# Substitutions in a minibinder against a Tenacibaculum protein

The target was the NADH:ubiquinone oxidoreductase intermediate-associated protein 30 domain-containing protein from Tenacibaculum.

Target sequence: MKWLILFTIFLCMNDEVIIFDKNTTSQNWIITNDDVMGGVSTSSMKLNNDKQLVFSGEVSLENNGGFAMTRLPVVINFDDKKTNLVIKLKGDGKKYQFRIKAKENQRFWYVQPFKTTNKSEEIILPLHKFYASSRGNLVDVPNYSATTISEIAILIGNKKNENFNISIEKITLQ

Starting minibinder sequence: DFEPFEPGDGDLSEEVRDLKEALRNAESEDEAQDVLKGFAPDLYDDFKANGIKRIRVRFEDGEYRPYVRR

Predicted starting complex, target first:
Amino acid sequence: MKWLILFTIFLCMNDEVIIFDKNTTSQNWIITNDDVMGGVSTSSMKLNNDKQLVFSGEVSLENNGGFAMTRLPVVINFDDKKTNLVIKLKGDGKKYQFRIKAKENQRFWYVQPFKTTNKSEEIILPLHKFYASSRGNLVDVPNYSATTISEIAILIGNKKNENFNISIEKITLQ
Amino acid sequence: DFEPFEPGDGDLSEEVRDLKEALRNAESEDEAQDVLKGFAPDLYDDFKANGIKRIRVRFEDGEYRPYVRR
């Protein structure tokens, strides 16, 4: 009778869900600035030569404006072992909001503000801290707790005129 | 030409009522513009789908009211 004792398969790993990385070939980010209000803020969301998404532009308070936003409709399903949205970026020292929707046709956003430095960094956004915001106000709705994402967005609107430029290397669920 | 943004039986009826109520509660033009800035990122696609190209606020009869251009 012979026993093979030494096969321990160590199952490590919580596989990340990739929303964007260097291998992403096409995404249709939609610029949604303050023009519907008559505002004149400008922005773009484009790949650079290093395969990074550059969100850049100018927020203007003129004509009752004051924000720039980029949105991406997605179809993401994940397991409950994913607990963070993680962004690898080079920031500009400014404050942004990451926004998500759980369901198609959802008319409000789950929101988490984040601040950047002027360095390459990893921004960690715990999924359970995305709070419901409807029409600019905190609402009495539980924080994000789904395992689906139907849209993501990044918004800048700090009640001042400013230029902004961030370079996003990777967006994942971990 | 801008026209009053009124409730209807369409997809936007509840949102229009909520916007009108929030604007009625605004105590200054700055607050009214902040109300509108909160609504715009939530409803951009719905405004576009209903042919709304511009939305603004006017002060009338002691309260702020929403106006649209299609």

All structures were computer models, and the effects on binding were predicted from their interfaces rather than measured.

## L36→F/D45→Q

L36→F/D45→Q was predicted to impair binding severely relative to the starting design. In binder helix 2, L36 had rested against target M37, and D45 had formed a salt bridge with target R71. The mutant could not be placed reliably on the target, so its contacts could not show whether the larger ring or the lost charge mattered.

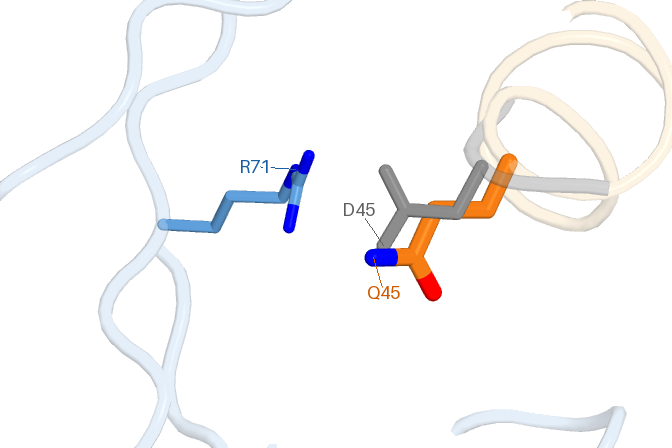
Binder D45→Q near target R71, with the old side chain gray, the new one orange and the target blue. These views use one predicted model apiece and draw its polar contacts as dashes; the discussion ignores those that don't recur across predictions.

## L12→E/D42→F

L12→E/D42→F was a far poorer predicted binder than the start. Binder loop residue L12 had only grazed target R107, whereas D42 in helix 2 had paired with target R99 and hydrogen-bonded to the backbone of target R135. No dependable binding mode emerged. Phenylalanine can make neither polar interaction, which made it the likelier cause, although it was not tested alone.

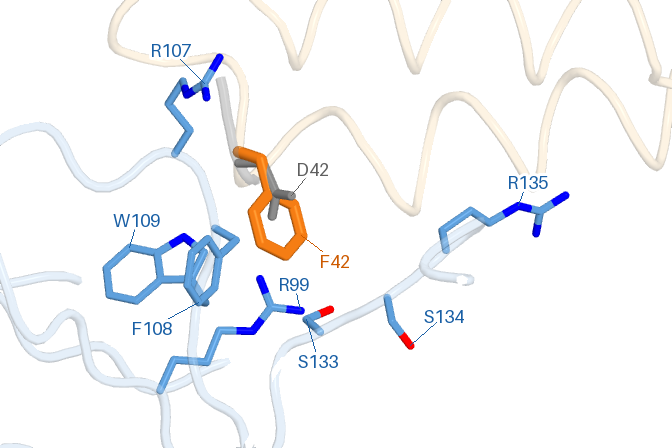
Binder D42→F with target R99, W109 and R135.

## K37→R/K53→E

K37→R/K53→E was predicted to improve binding. In binder helix 2, R37 kept the lysine's packing against target M37 and its hydrogen bond to the target G65 backbone, but no longer packed against that glycine. Binder position 53, in strand 1, brushed target V36 with either side chain, while neighboring R54 lost its packing there. These contacts did not explain the gain. Both substitutions were carried forward in the best design so far.

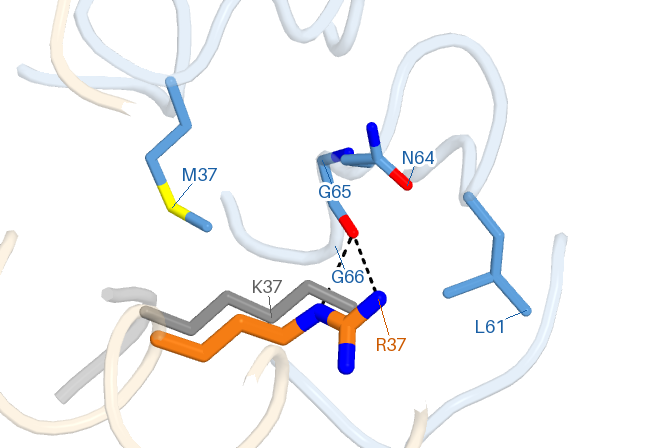
Binder K37→R with target M37, N64 and G65.

## D18→W/D42→E

Against this new reference, D18→W/D42→E was computed to be unfavorable. In binder helix 1, W18 turned a marginal contact with target R135 into packing. Binder D42 had by now formed salt bridges with target R99 and R135 and a hydrogen bond with target S133. E42 exchanged these for packing and hydrogen bonds with target S134 and R135, while binder D11 lost its salt bridge to target R107 and binder D46 its packing there. The longer acid may have fitted poorly between the arginines, but the tryptophan could also have contributed.

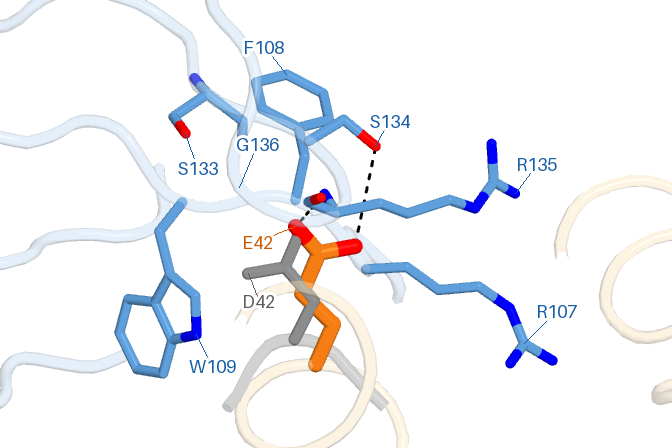
Binder D42→E with target S133, S134 and R135.

## L36→Y/F47→Q

L36→Y/F47→Q was computed to be strongly unfavorable. Both sites in binder helix 2 had supplied hydrophobic contacts, L36 with target M37 and F47 with target V36, and the mutant had no trustworthy docked arrangement. An aromatic at binder position 36 had again accompanied a large setback, suggesting limited room, though making position 47 polar was also a plausible cause.

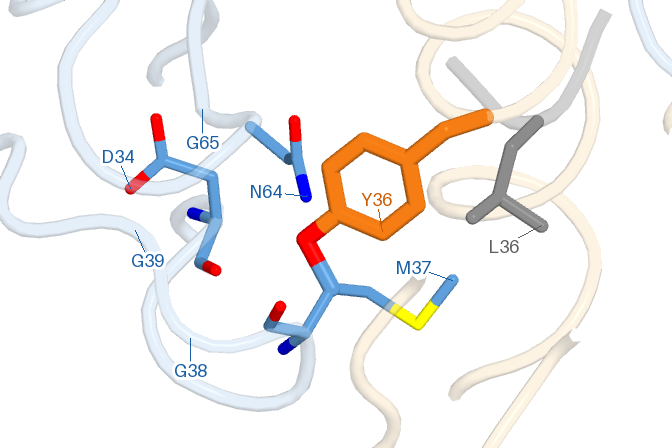
Binder L36→Y with target M37, G38 and G65.

## D34→Y/R54→W

D34→Y/R54→W was a poorer predicted binder than the best design so far. In binder helix 2, the salt bridge from D34 to target K159 gave way to tyrosine packing. In binder strand 1, W54 still lay against target M37 and G38, but hydrogen-bonded to the target backbone at M37 instead of D35. Binder K48 gained contacts with target D35 and V36, while binder E15 lost its salt bridge to target R135. The new interactions apparently did not repay those given up.

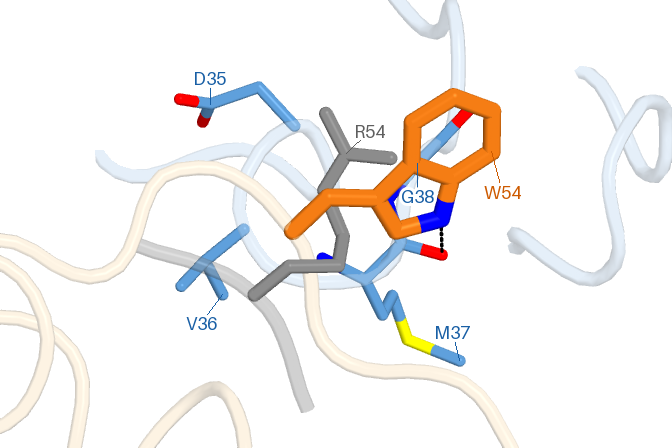
Binder R54→W with target D35, V36, M37 and G38.

## I52→N

On its own, I52→N was predicted to impair binding greatly. This binder loop residue had made only glancing contact with target V36, yet the mutant could not be positioned with confidence. So small a contact did not account for the effect. Perhaps the isoleucine supported the binder's own fold between helix 2 and strand 1, a hydrophobic role that asparagine would fill badly.

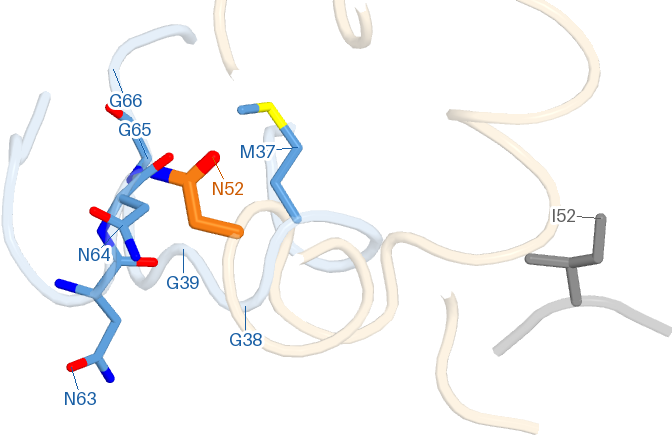
Binder I52→N, superimposed on the earlier design's pose, with target M37, G38 and N64.

## Y44→K/R54→E

Y44→K/R54→E was a much poorer predicted binder. In binder helix 2, K44 retained the tyrosine's contact with target T32 and added packing against target V36, a hydrogen bond to the target N33 backbone and a salt bridge with target D35. Binder E54 stayed against target M37 and G38 but lost the arginine's hydrogen bond to the target D35 backbone. The cost of burying a lysine, or of bringing an acid toward that aspartate, may have outweighed the added contacts.

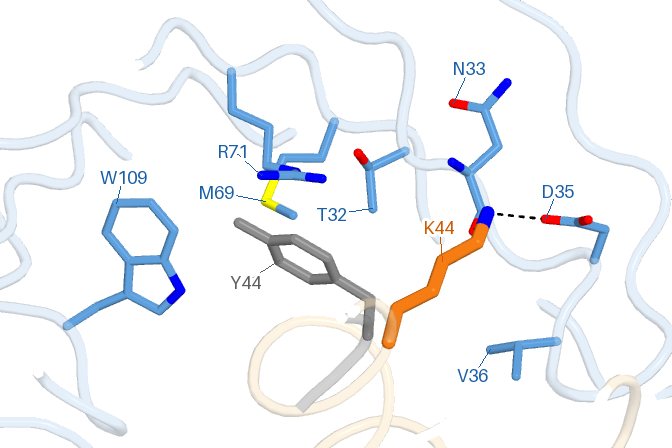
Binder Y44→K with target T32, N33, D35 and V36.

## E15→Y/Y44→W

E15→Y/Y44→W was predicted to impair binding. In binder helix 1, E15 had formed salt bridges with target R107 and R135, whereas Y15 merely leaned on the latter. Binder W44 met target T32 just as the tyrosine had. The lost charge pairing was the more obvious explanation, although the double mutant could not establish it.

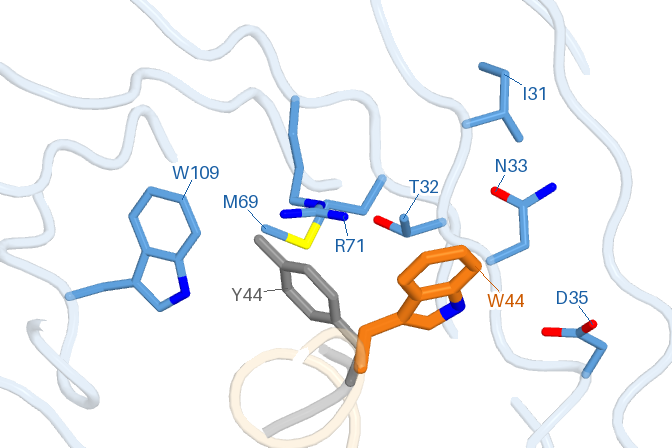
Binder Y44→W with target T32, D35 and M69.

## N25→L/D42→Y

N25→L/D42→Y was computed to be highly unfavorable. Position 25 in binder helix 1 made no persistent target contact before or after. Binder Y42 spread across target F108, W109 and S133 through R135, keeping a hydrogen bond to S133 but giving up the salt bridges to target R99 and R135. As with phenylalanine, a ring seemed a poor replacement for a compact acid at this basic site.

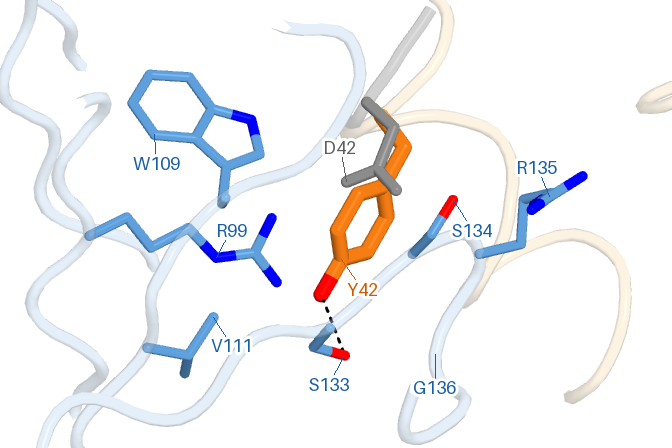
Binder D42→Y with target R99, W109, S133 and R135.

## E15→W/D45→E

E15→W/D45→E gave a poorer predicted binder. Binder E45 preserved the salt bridge with target R71, while binder W15 traded the salt bridges to target R107 and R135 for packing against target S134 and R135. This echoed the tyrosine mutant and suggested that the arginines favored an acid at binder position 15, though neither aromatic was tried alone.

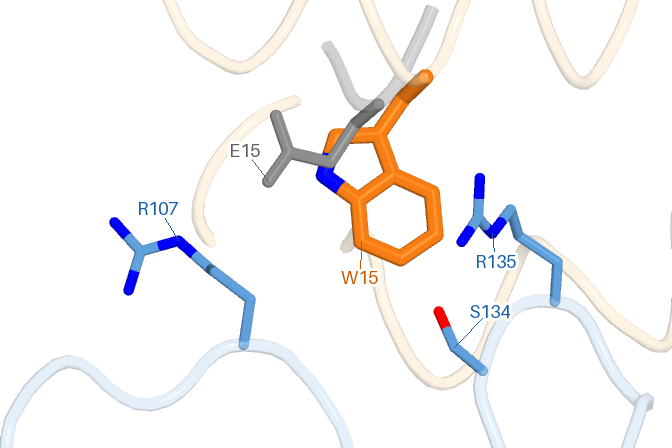
Binder E15→W with target R107, S134 and R135.

## E53→F

The single substitution E53→F was computed to be unfavorable. In binder strand 1, the glutamate had scarcely reached target V36, and the ring only skimmed target D35 and V36. Binder R54 lost its packing against target M37, while binder K48 gained a salt bridge with target D35. These mixed changes offered no clear explanation.

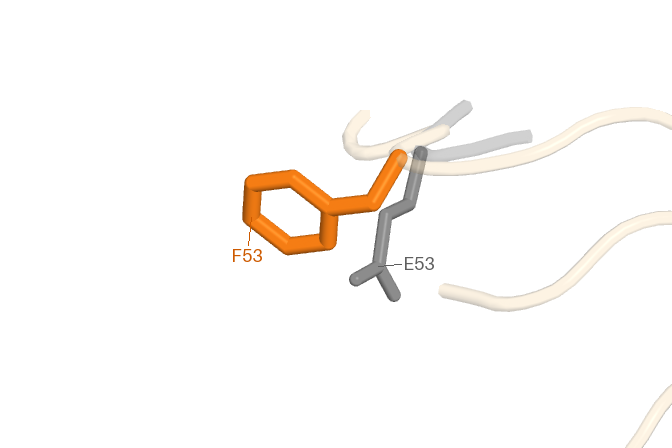
Binder E53→F, with no target residue close enough to be drawn.

## P41→I

The single substitution P41→I was computed to be favorable. Like the proline, I41 in binder helix 2 sat against target F67, M69 and L155, with its backbone hydrogen-bonded to target W109. Binder R37 gained packing against target F67, although binder A40 lost its packing with target M37, and binder E15 and D42 lost salt bridges to target R135 and R99, respectively. The larger, branched side chain may have filled the hydrophobic patch more completely. This mutant became the best design so far.

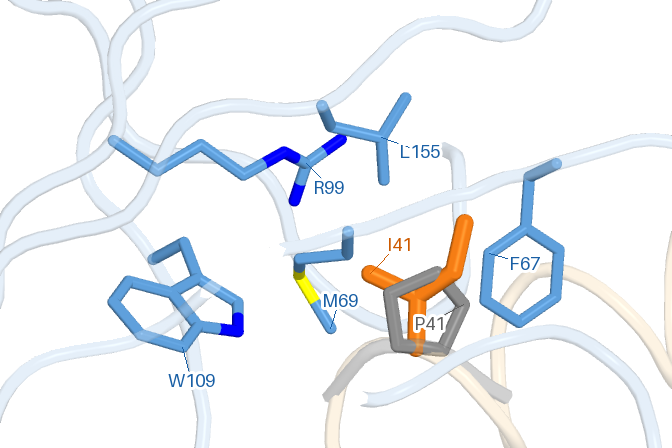
Binder P41→I with target F67, M69, W109 and L155.

## D45→N

In the design carrying I41, D45→N was predicted to leave binding essentially unchanged. Binder D45 had paired with target R71 but also lay near the like-charged target E151. N45 hardly touched the arginine, and binder R54 gained contacts with target D35, V36 and M37. Removing the charge may have canceled an attraction and a repulsion together.

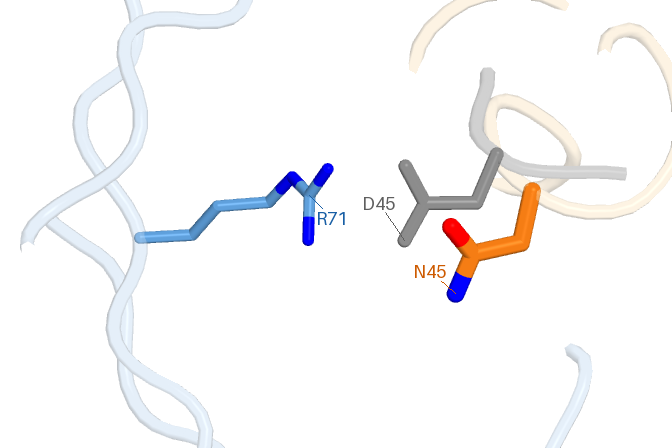
Binder D45→N near target R71.

## D45→Q

D45→Q was computed to be roughly neutral, so the aspartate stayed. Binder Q45 packed against target R71 in place of the salt bridge, again suggesting that the charge was dispensable. This pointed toward L36→F as the main problem in the first mutant, with the caveat that the surrounding design had since changed.

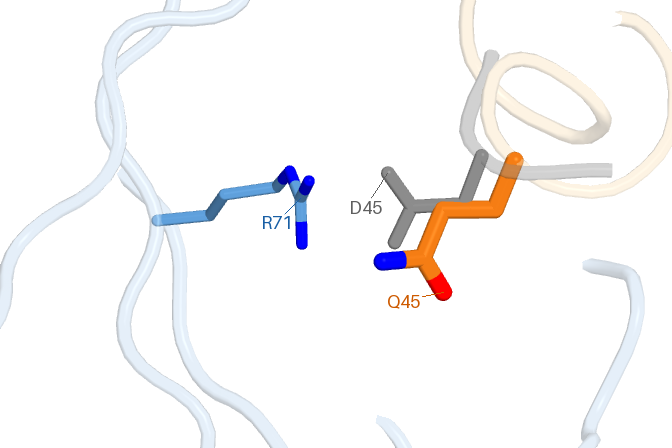
Binder D45→Q near target R71.

## E53→M

E53→M was about as good a predicted binder as the best design so far and was not kept. Binder M53 just grazed target D35 and V36, much as the glutamate had grazed the valine. A negative charge therefore seemed unnecessary here, although phenylalanine had shown that not every replacement was tolerated.

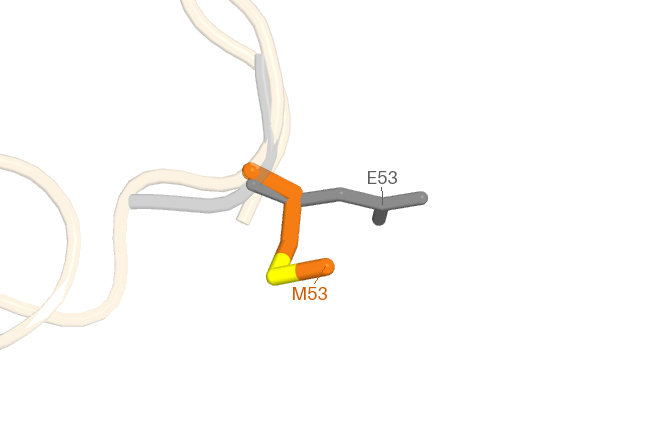
Binder E53→M, with no target residue close enough to be drawn.

## K37→R/P41→I/K53→E and what the target favored

The best design overall carried K37→R/P41→I/K53→E. It was a far better predicted binder than the start, and its interface was modeled with confidence.

Final sequence: DFEPFEPGDGDLSEEVRDLKEALRNAESEDEAQDVLRGFAIDLYDDFKANGIERIRVRFEDGEYRPYVRR

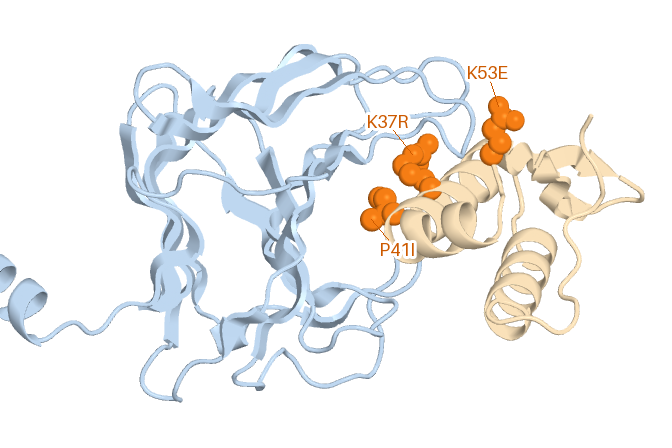
The whole final complex, with the target pale blue, the binder pale orange and side chains that differ from the start as orange spheres.

The predictions favored an interface carried by binder helix 2, with aliphatic side chains on the hydrophobic surfaces: I41 against target F67, M69 and L155, and L36 against target M37. Isoleucine at binder position 41 was the only improvement isolated to one substitution, since R37 and E53 arrived together. Binder Y44 and the I55 backbone engaged the target around V36, and isoleucine was strongly preferred to asparagine at binder position 52 despite minimal contact.

Around that center, the predictions favored keeping acids opposite the target's basic residues: binder D42 at target R135, binder D11, E15 and D46 at target R107, and binder D34 at target K159. Binder position 45 was more permissive and accepted either amide. The changes to avoid were aromatics at binder positions 15, 34, 36, 42, 53 and 54, a longer acid at 42, and the Y44→K/R54→E pair, although of these only phenylalanine at 53 was tested alone. Mutants that traded salt bridges for aromatic packing were consistently poorer predicted binders.